# A nanobody against the helical face of a putative pterin-4-alpha-carbinolamine dehydratase

A glutamate projected from one of the target's helices and hydrogen-bonded directly to the backbone of the nanobody's CDR3 loop. Around it lay further acidic residues, a hydrophobic patch and basic side chains. The target was a putative pterin-4-alpha-carbinolamine dehydratase from Actinomycetes, and the binder was a VHH of 126 residues. All structures and binding effects described here were computed, and none was measured.

Target sequence: MAERITPEEFTQSDGVGDWTAEATSAHAVFATGSFAAGVELVNEIGILADDANHHPDVLLTYPTVTVTLSTHEVDGLSERDVDMARRISKAAKVLGITAGG

Starting binder: QVQLVESGGGLVQAGGSLRLSCAASGLTLSNYNVAWFRRAPGKEREFVAAISWENGKTYYADSVKGRFTISRDHAKNTVSLQMNSLRPEDTAVYYCAANSFGLAAFVDENDPSVYWGQGTRVTVSA

Predicted starting complex, target first:
Amino acid sequence: MAERITPEEFTQSDGVGDWTAEATSAHAVFATGSFAAGVELVNEIGILADDANHHPDVLLTYPTVTVTLSTHEVDGLSERDVDMARRISKAAKVLGITAGG
Amino acid sequence: QVQLVESGGGLVQAGGSLRLSCAASGLTLSNYNVAWFRRAPGKEREFVAAISWENGKTYYADSVKGRFTISRDHAKNTVSLQMNSLRPEDTAVYYCAANSFGLAAFVDENDPSVYWGQGTRVTVSA
Repeated sequence: MAERITPEEFTQSDGVGDWTAEATSAHAVFATGSFAAGVELVNEIGILADDANHHPDVLLTYPTVTVTLSTHEVDGLSERDVDMARRISKAAKVLGITAGG
Repeated sequence: QVQLVESGGGLVQAGGSLRLSCAASGLTLSNYNVAWFRRAPGKEREFVAAISWENGKTYYADSVKGRFTISRDHAKNTVSLQMNSLRPEDTAVYYCAANSFGLAAFVDENDPSVYWGQGTRVTVSA
């Protein structure tokens, strides 16, 4: 069962340095540089999301992918968001994609 | 039964080269994403290089880009990692991994969809 965490608790977690936490969500902007690279990242995010049964909002544009995480069951953030944020950041690193718009 | 077997590890002086090989039985590697990871003493497993099954696109960690080259040999059912300009920091056990889902599957070392080899040790002396 997911328990709500604060934005501060999210930010203090290891491995989420790419992410900015707000009151009820956290987001990251990945500088993909081309639409094709963005599609590649979105496909990998889809795999992670289905595996965890925890799905972010994803905005694909040229030249960025913006990912937003939240846990609606708690009207905010949970450890599930921390875990997913870590995984997405690691997948981006494998693809050679850096955070930052 | 699926097996991945790494070979080619050893002791080499800094600035030298080694070529690692990953041979597979029970699967056709050209139909799998294949990656090399490494684990240095006291450190977590880290990504080194990958080759995508679909189009053969290659991916490299920043620390090895320009020095390491991943390639596959379709006829031999192997994937190789050519390691040039080796540094003491490259000292690690190197693991081959394969999956048919996507590169993100490698991110979790406990993901049951990923096949892992037993590793081959590379030591780079100063």

Numbering runs sequentially along each chain and follows no antibody scheme. Each step was made on the best design so far, called the reference, and compared with it.

## CDR3 and CDR2 along the acidic helix

Step 1 put arginine in place of the binder's Ala104, a CDR3 residue that rested against target Glu44 and Leu48 and hydrogen-bonded to Glu44 through its backbone. In terms of predicted binding, this was a move backward from the reference. The variant could not be placed reliably on the target. A long side chain probably did not fit where a methyl group had sat.

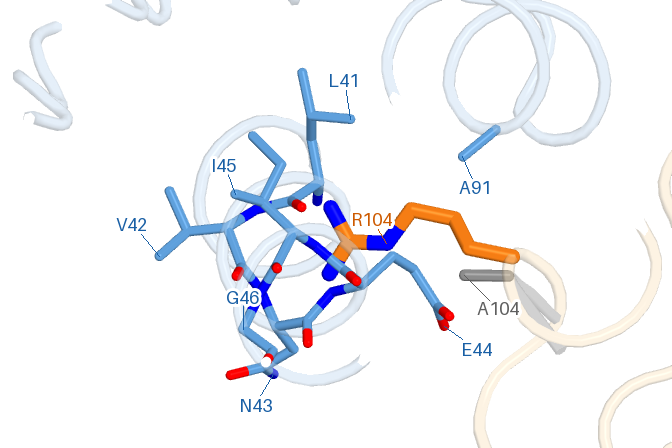
Arginine (orange) in place of Ala104 (gray), laid onto the earlier design's pose, with target residues in blue, including Glu44, Ile45 and Ala91. Dashes in these pictures mark polar contacts in a single prediction; the text follows the consensus of the predictions, so the two can differ.

Step 2 put arginine in place of Lys57 in CDR2, whose amine formed a salt bridge with target Glu40. Between variant and reference, the modelled advantage went to the reference. No dependable bound arrangement emerged, so there were no contacts to explain why a substitution that kept the charge fared worse.

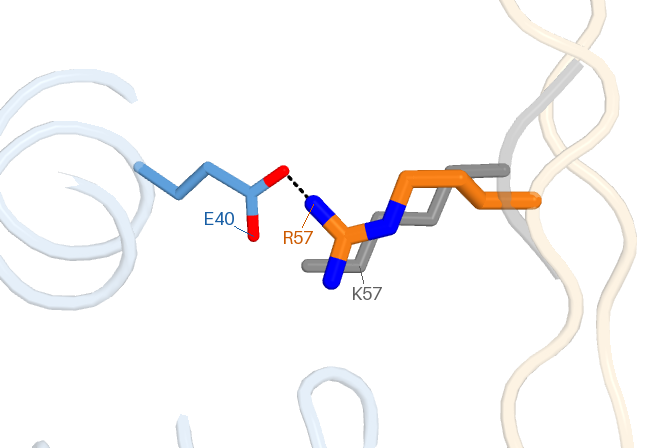
Arginine in place of Lys57, with target Glu40.

Step 3 tried lysine in place of Ala104, the small residue lying against target Glu44 and Leu48. Binding dropped, according to the model. The binder's position was again uncertain. Lysine might have complemented the charge of Glu44, but its length probably counted for more.

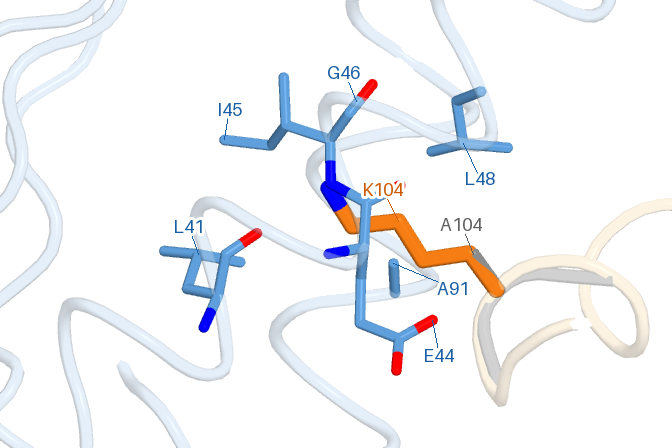
Lysine in place of Ala104, laid onto the earlier design's pose, with target residues including Glu44, Leu48 and Ala91.

Step 4 made two CDR3 substitutions: valine in place of Ala105, which had no steady contact, and glutamine in place of Asp108, which formed a salt bridge with target Arg87. Binding was expected to be stronger than the reference's, and both were carried forward. Val105 grazed target Ile47. Gln108 lay against Leu48 and Arg87 and hydrogen-bonded to the latter, while the binder's Val107 lost its contact with Arg87. The longer, neutral glutamine may have suited this partly hydrophobic spot, but neither substitution was tested alone.

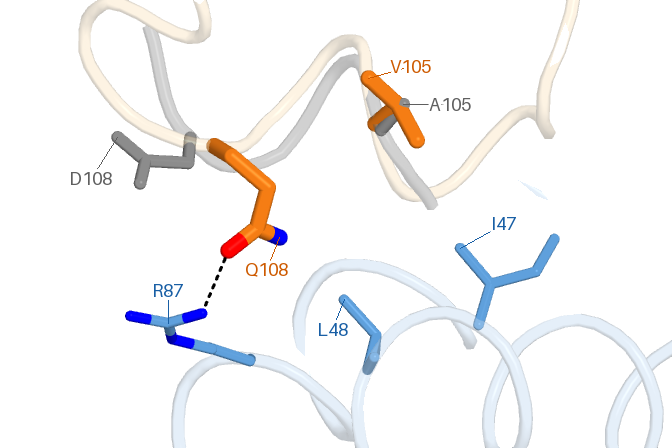
Glutamine in place of Asp108 and valine in place of Ala105, with target Ile47, Leu48 and Arg87.

Step 5 repeated lysine in place of Ala104 on the new reference, where the alanine still met target Glu44 and Leu48. It made predicted binding much weaker. No trustworthy pose was found, which suggested that the neighbouring changes had opened no extra room.

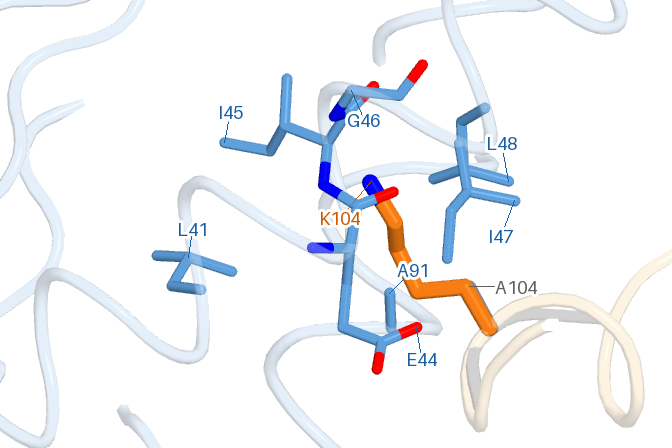
Lysine in place of Ala104, laid onto the earlier design's pose, with target residues including Glu44, Ile47, Leu48 and Ala91.

## From Glu40 to Asp51

Step 6 placed arginine at the position of Ser52, a CDR2 residue with no lasting contact to the target. Introduced into this binder, it was a large improvement for computed binding, and the variant became the reference. Arg52 formed salt bridges with target Glu40 and Glu44, and the binder's Val107 gained a contact with Val94. The glutamates sat about a helical turn apart, and arginine's long side chain and broad, positive tip probably let it engage a pair that serine could not reach.

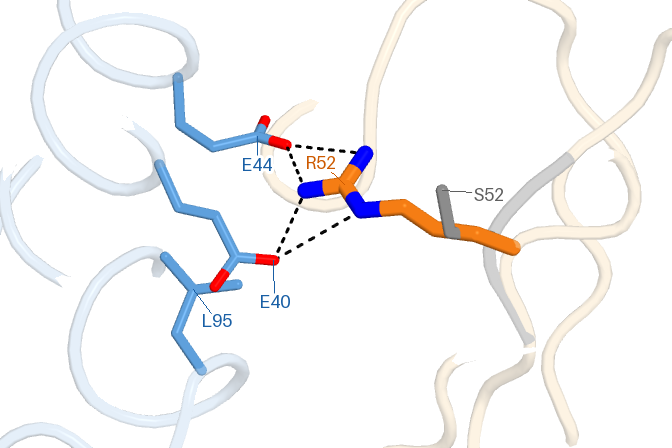
Arginine in place of Ser52, with target Glu40, Glu44 and Leu95.

Step 7 put phenylalanine in place of Gln108, which lay against target Leu48 and Arg87. In terms of modelled binding, this lost ground to the reference. The ring kept those neighbours and also touched Asp51, while the binder's Val107 lost Val94. A nonpolar ring unable to make ordinary hydrogen bonds was probably a poorer match than an amide between charged side chains.

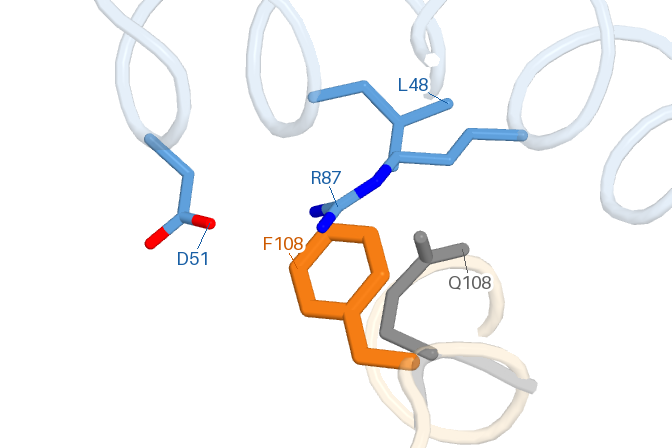
Phenylalanine in place of Gln108, with target Leu48, Asp51 and Arg87.

Step 8 put arginine in place of Phe101, a CDR3 residue that only brushed target Ile47. Against the reference, the predicted advantage went to the variant by a wide margin, and the substitution was kept. Arg101 formed a salt bridge with target Asp51. Elsewhere in the binder, Gln108 gained a hydrogen bond to Asp51 and lost its close packing against Arg87, and Val107 came away from Val94. The likely gain was the exchange of an underused ring for a charge partner at the other end of the acidic helix.

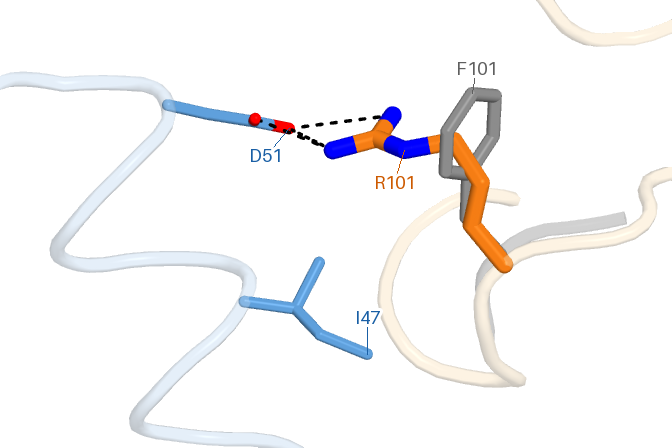
Arginine in place of Phe101, with target Ile47 and Asp51.

Step 9 again tried arginine in place of Lys57, which was still paired with target Glu40. Binding held steady, per the model, and the reference kept its lysine. Arg57 made the same salt bridge, so either cation appeared to serve here. The contrast with step 2 may have reflected a binder now better anchored elsewhere.

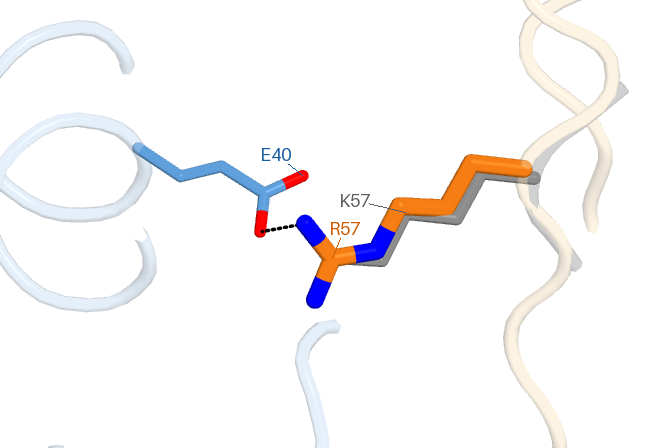
Arginine in place of Lys57, with target Glu40.

## The hydrophobic patch and the CDR2 rim

Step 10 put tryptophan in place of Val105, which lightly touched target Ile47. For this variant, binding was expected to be much weaker than the reference's. The indole lay against Ile47 and Asp51, and binder residues Ala104, Val107 and Gln108 gained contacts with Ala91, Val94 and Arg87, respectively. The binder's Asp111 also no longer sat near the like charge of Asp51, but Gln108 lost its hydrogen bond to that aspartate. Most of these changes looked favorable, so they explained the loss poorly. The bulky ring may have crowded the polar groups around Asp51.

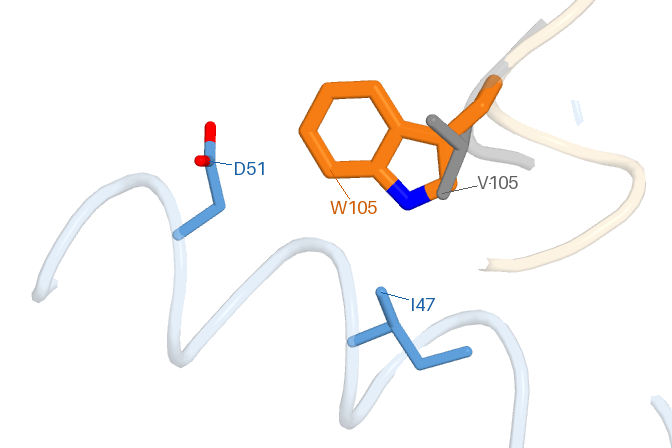
Tryptophan in place of Val105, with target Ile47 and Asp51.

Step 11 put aspartate in place of Leu103, whose side chain rested on target Val94 and whose backbone hydrogen-bonded to Glu44. The substitution made computed binding far weaker. The complex had no well-defined arrangement. Aspartate presumably gave up the hydrophobic contact while bringing a negative charge close to Glu44.

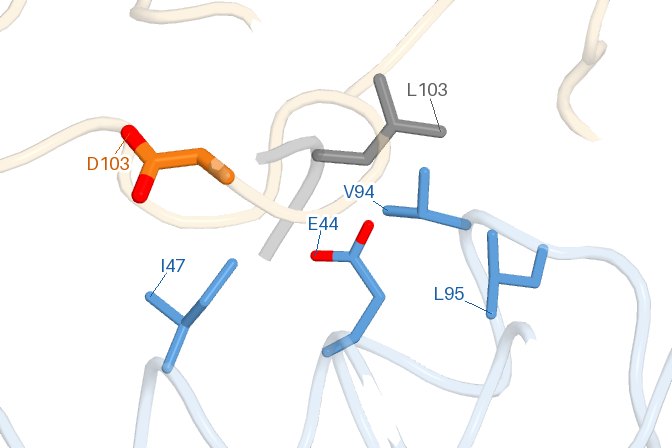
Aspartate in place of Leu103, laid onto the earlier design's pose, with target Glu44, Ile47, Val94 and Leu95.

Step 12 put arginine in place of Glu54, a CDR2 residue that made no consistent contact with the target. In this binder it was a neutral change for predicted binding and was not kept. Arg54 found no partner either. Added positive charge apparently helped only where it could reach a target carboxylate.

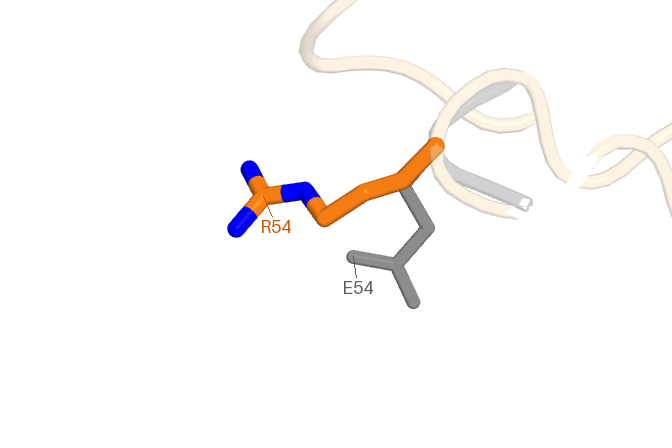
Arginine in place of Glu54, with no target residue close enough to be drawn.

## Glu44 and its surroundings

Step 13 put glutamate in place of Ala104, which still sat against target Glu44 and Leu48. In terms of predicted binding, it fell far behind the reference. Glu104 kept the backbone hydrogen bond and both neighbours and also reached Ile47 and Ala91, but its carboxylate lay close to that of Glu44. The binder's Gln108 exchanged its hydrogen bond to Asp51 for packing against Arg87. Repulsion probably added to the cost of a larger side chain.

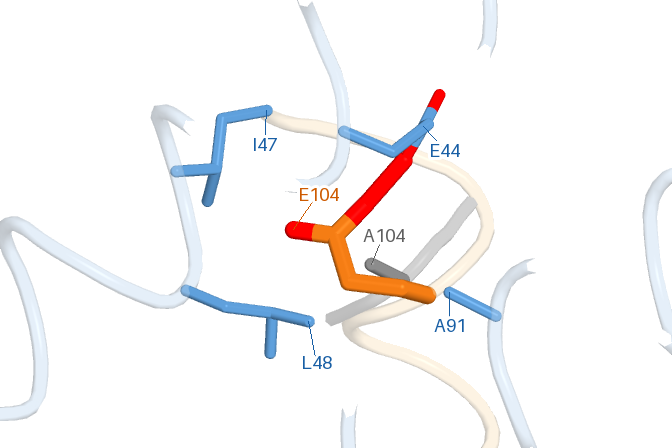
Glutamate in place of Ala104, with target Glu44, Ile47, Leu48 and Ala91.

Step 14 put threonine in place of Val107, which leaned on target Lys90. Variant versus reference was a computed tie, and valine stayed. Thr107 kept the Lys90 contact, probably because the two side chains have nearly the same shape. The binder's Gln108 shifted just as in step 13, which suggested that losing its bond to Asp51 could not alone account for a large drop.

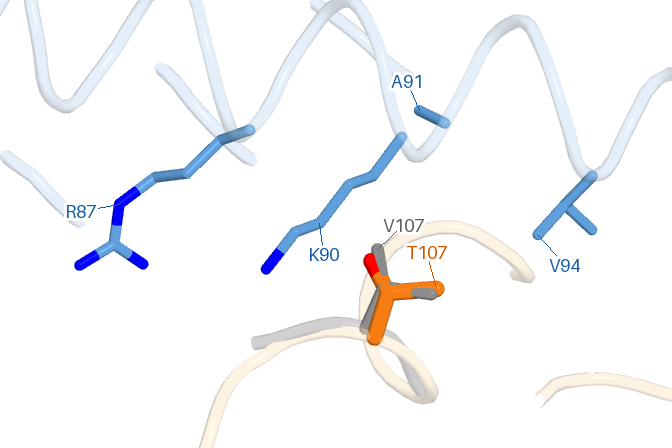
Threonine in place of Val107, with target Arg87, Lys90, Ala91 and Val94.

Step 15 tried serine in place of Gly102, a CDR3 residue in marginal contact with target Glu44 and Ile47. Binding fell in the model. Ser102 hydrogen-bonded to Glu44 and settled against Ile47, so the contacts did not explain the result. Glycine may have allowed a loop conformation that serine adopted less easily.

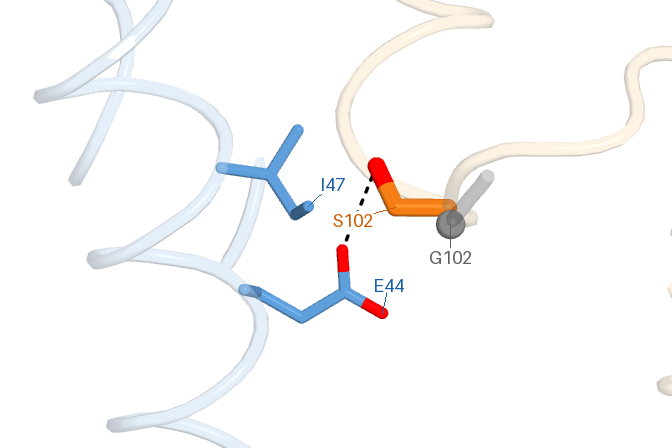
Serine in place of Gly102, with target Glu44 and Ile47.

Step 16 put asparagine in place of Ala104, beside target Glu44 and Leu48. Expected binding was far weaker than the reference's. Asn104 hydrogen-bonded to Glu44 through both backbone and side chain and touched Leu48 and Ala91. The binder's Val107 regained Val94, and Gln108 again traded its Asp51 bond for packing against Arg87. Since positive, negative and neutral replacements had all lost to alanine, size was the likeliest common cause.

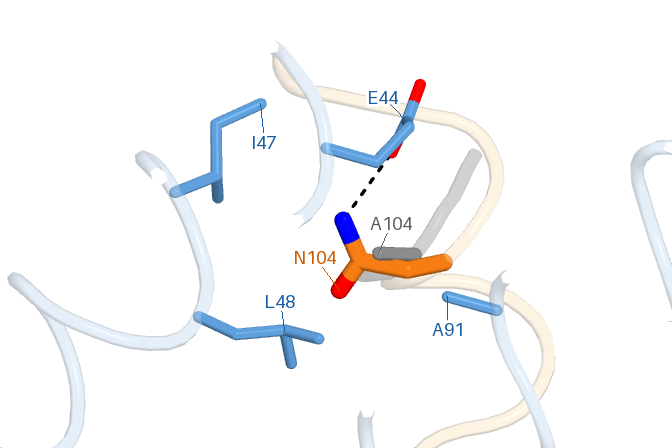
Asparagine in place of Ala104, with target Glu44, Ile47, Leu48 and Ala91.

Step 17 combined alanine in place of Arg52, which bridged target Glu40 and Glu44, with histidine in place of Arg101, which paired with Asp51. Together they made modelled binding much weaker. Ala52 had no steady contact, and His101 merely skimmed Ile47. The binder's Tyr59 and Leu103 lost their packing against Glu40 and Val94, respectively, while Lys57 gained packing against Glu40 and Gln108 against Arg87. The missing salt bridges were the probable cause, in line with steps 6 and 8, although the loss could not be divided between the substitutions.

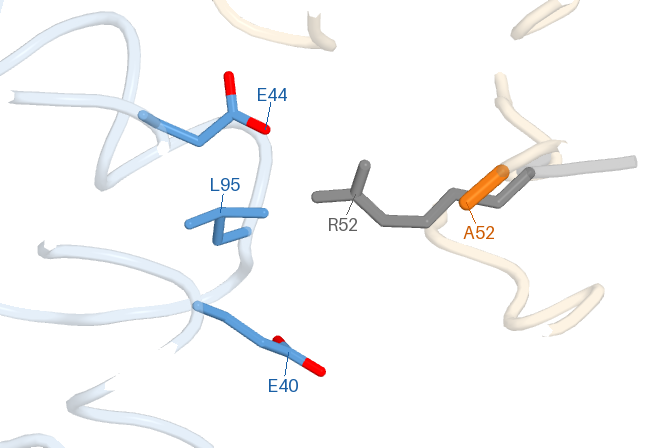
Alanine in place of Arg52, with target Glu40, Glu44 and Leu95.

## The whole interface

The best design overall was the variant from step 8, carrying Arg52, Arg101, Val105 and Gln108. It was predicted to bind far better than the starting design, and its interface was modelled with confidence.

Final binder: QVQLVESGGGLVQAGGSLRLSCAASGLTLSNYNVAWFRRAPGKEREFVAAIRWENGKTYYADSVKGRFTISRDHAKNTVSLQMNSLRPEDTAVYYCAANSRGLAVFVQENDPSVYWGQGTRVTVSA

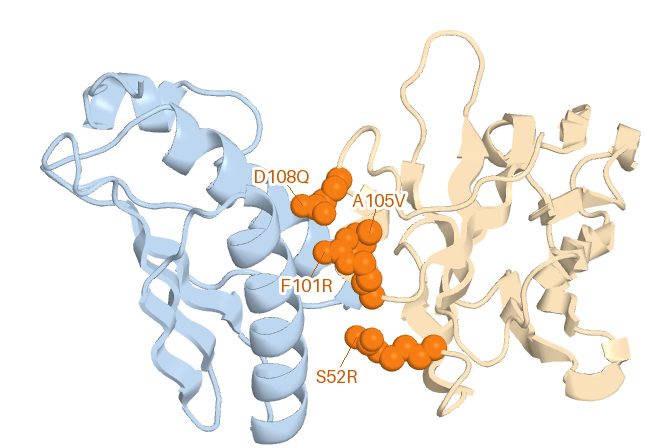
The whole final complex, with the target in pale blue, the binder in pale orange and the side chains that differ from the start as orange spheres.

The predictions favored long, positive side chains aimed at the target's acidic helix: binder Arg52 at Glu40 and Glu44, and Arg101 at Asp51. The binder's Lys57 and Tyr59 also engaged Glu40, and arginine at 57 was at best equal to lysine. At the centre, the backbone of binder Leu103 and Ala104 hydrogen-bonded to Glu44, and the favored residues there were glycine at 102, a hydrophobic side chain at 103 and the small alanine at 104.

Around that core, the favored design set framework Phe47 and CDR3 Leu103 against target Val94, and Tyr59 against Leu95. It had a compact valine at 105 and a polar glutamine at 108, near target Leu48, Asp51 and Arg87, while position 107 accepted valine or threonine. The predictions disfavored enlarging 104, placing acidic side chains near Glu44, putting bulky aromatics at 105 or 108, and removing the arginines at 52 and 101. Extra contacts in the tight middle of CDR3 repeatedly came with weaker predicted binding, and positive charge out of the target's reach brought no predicted gain.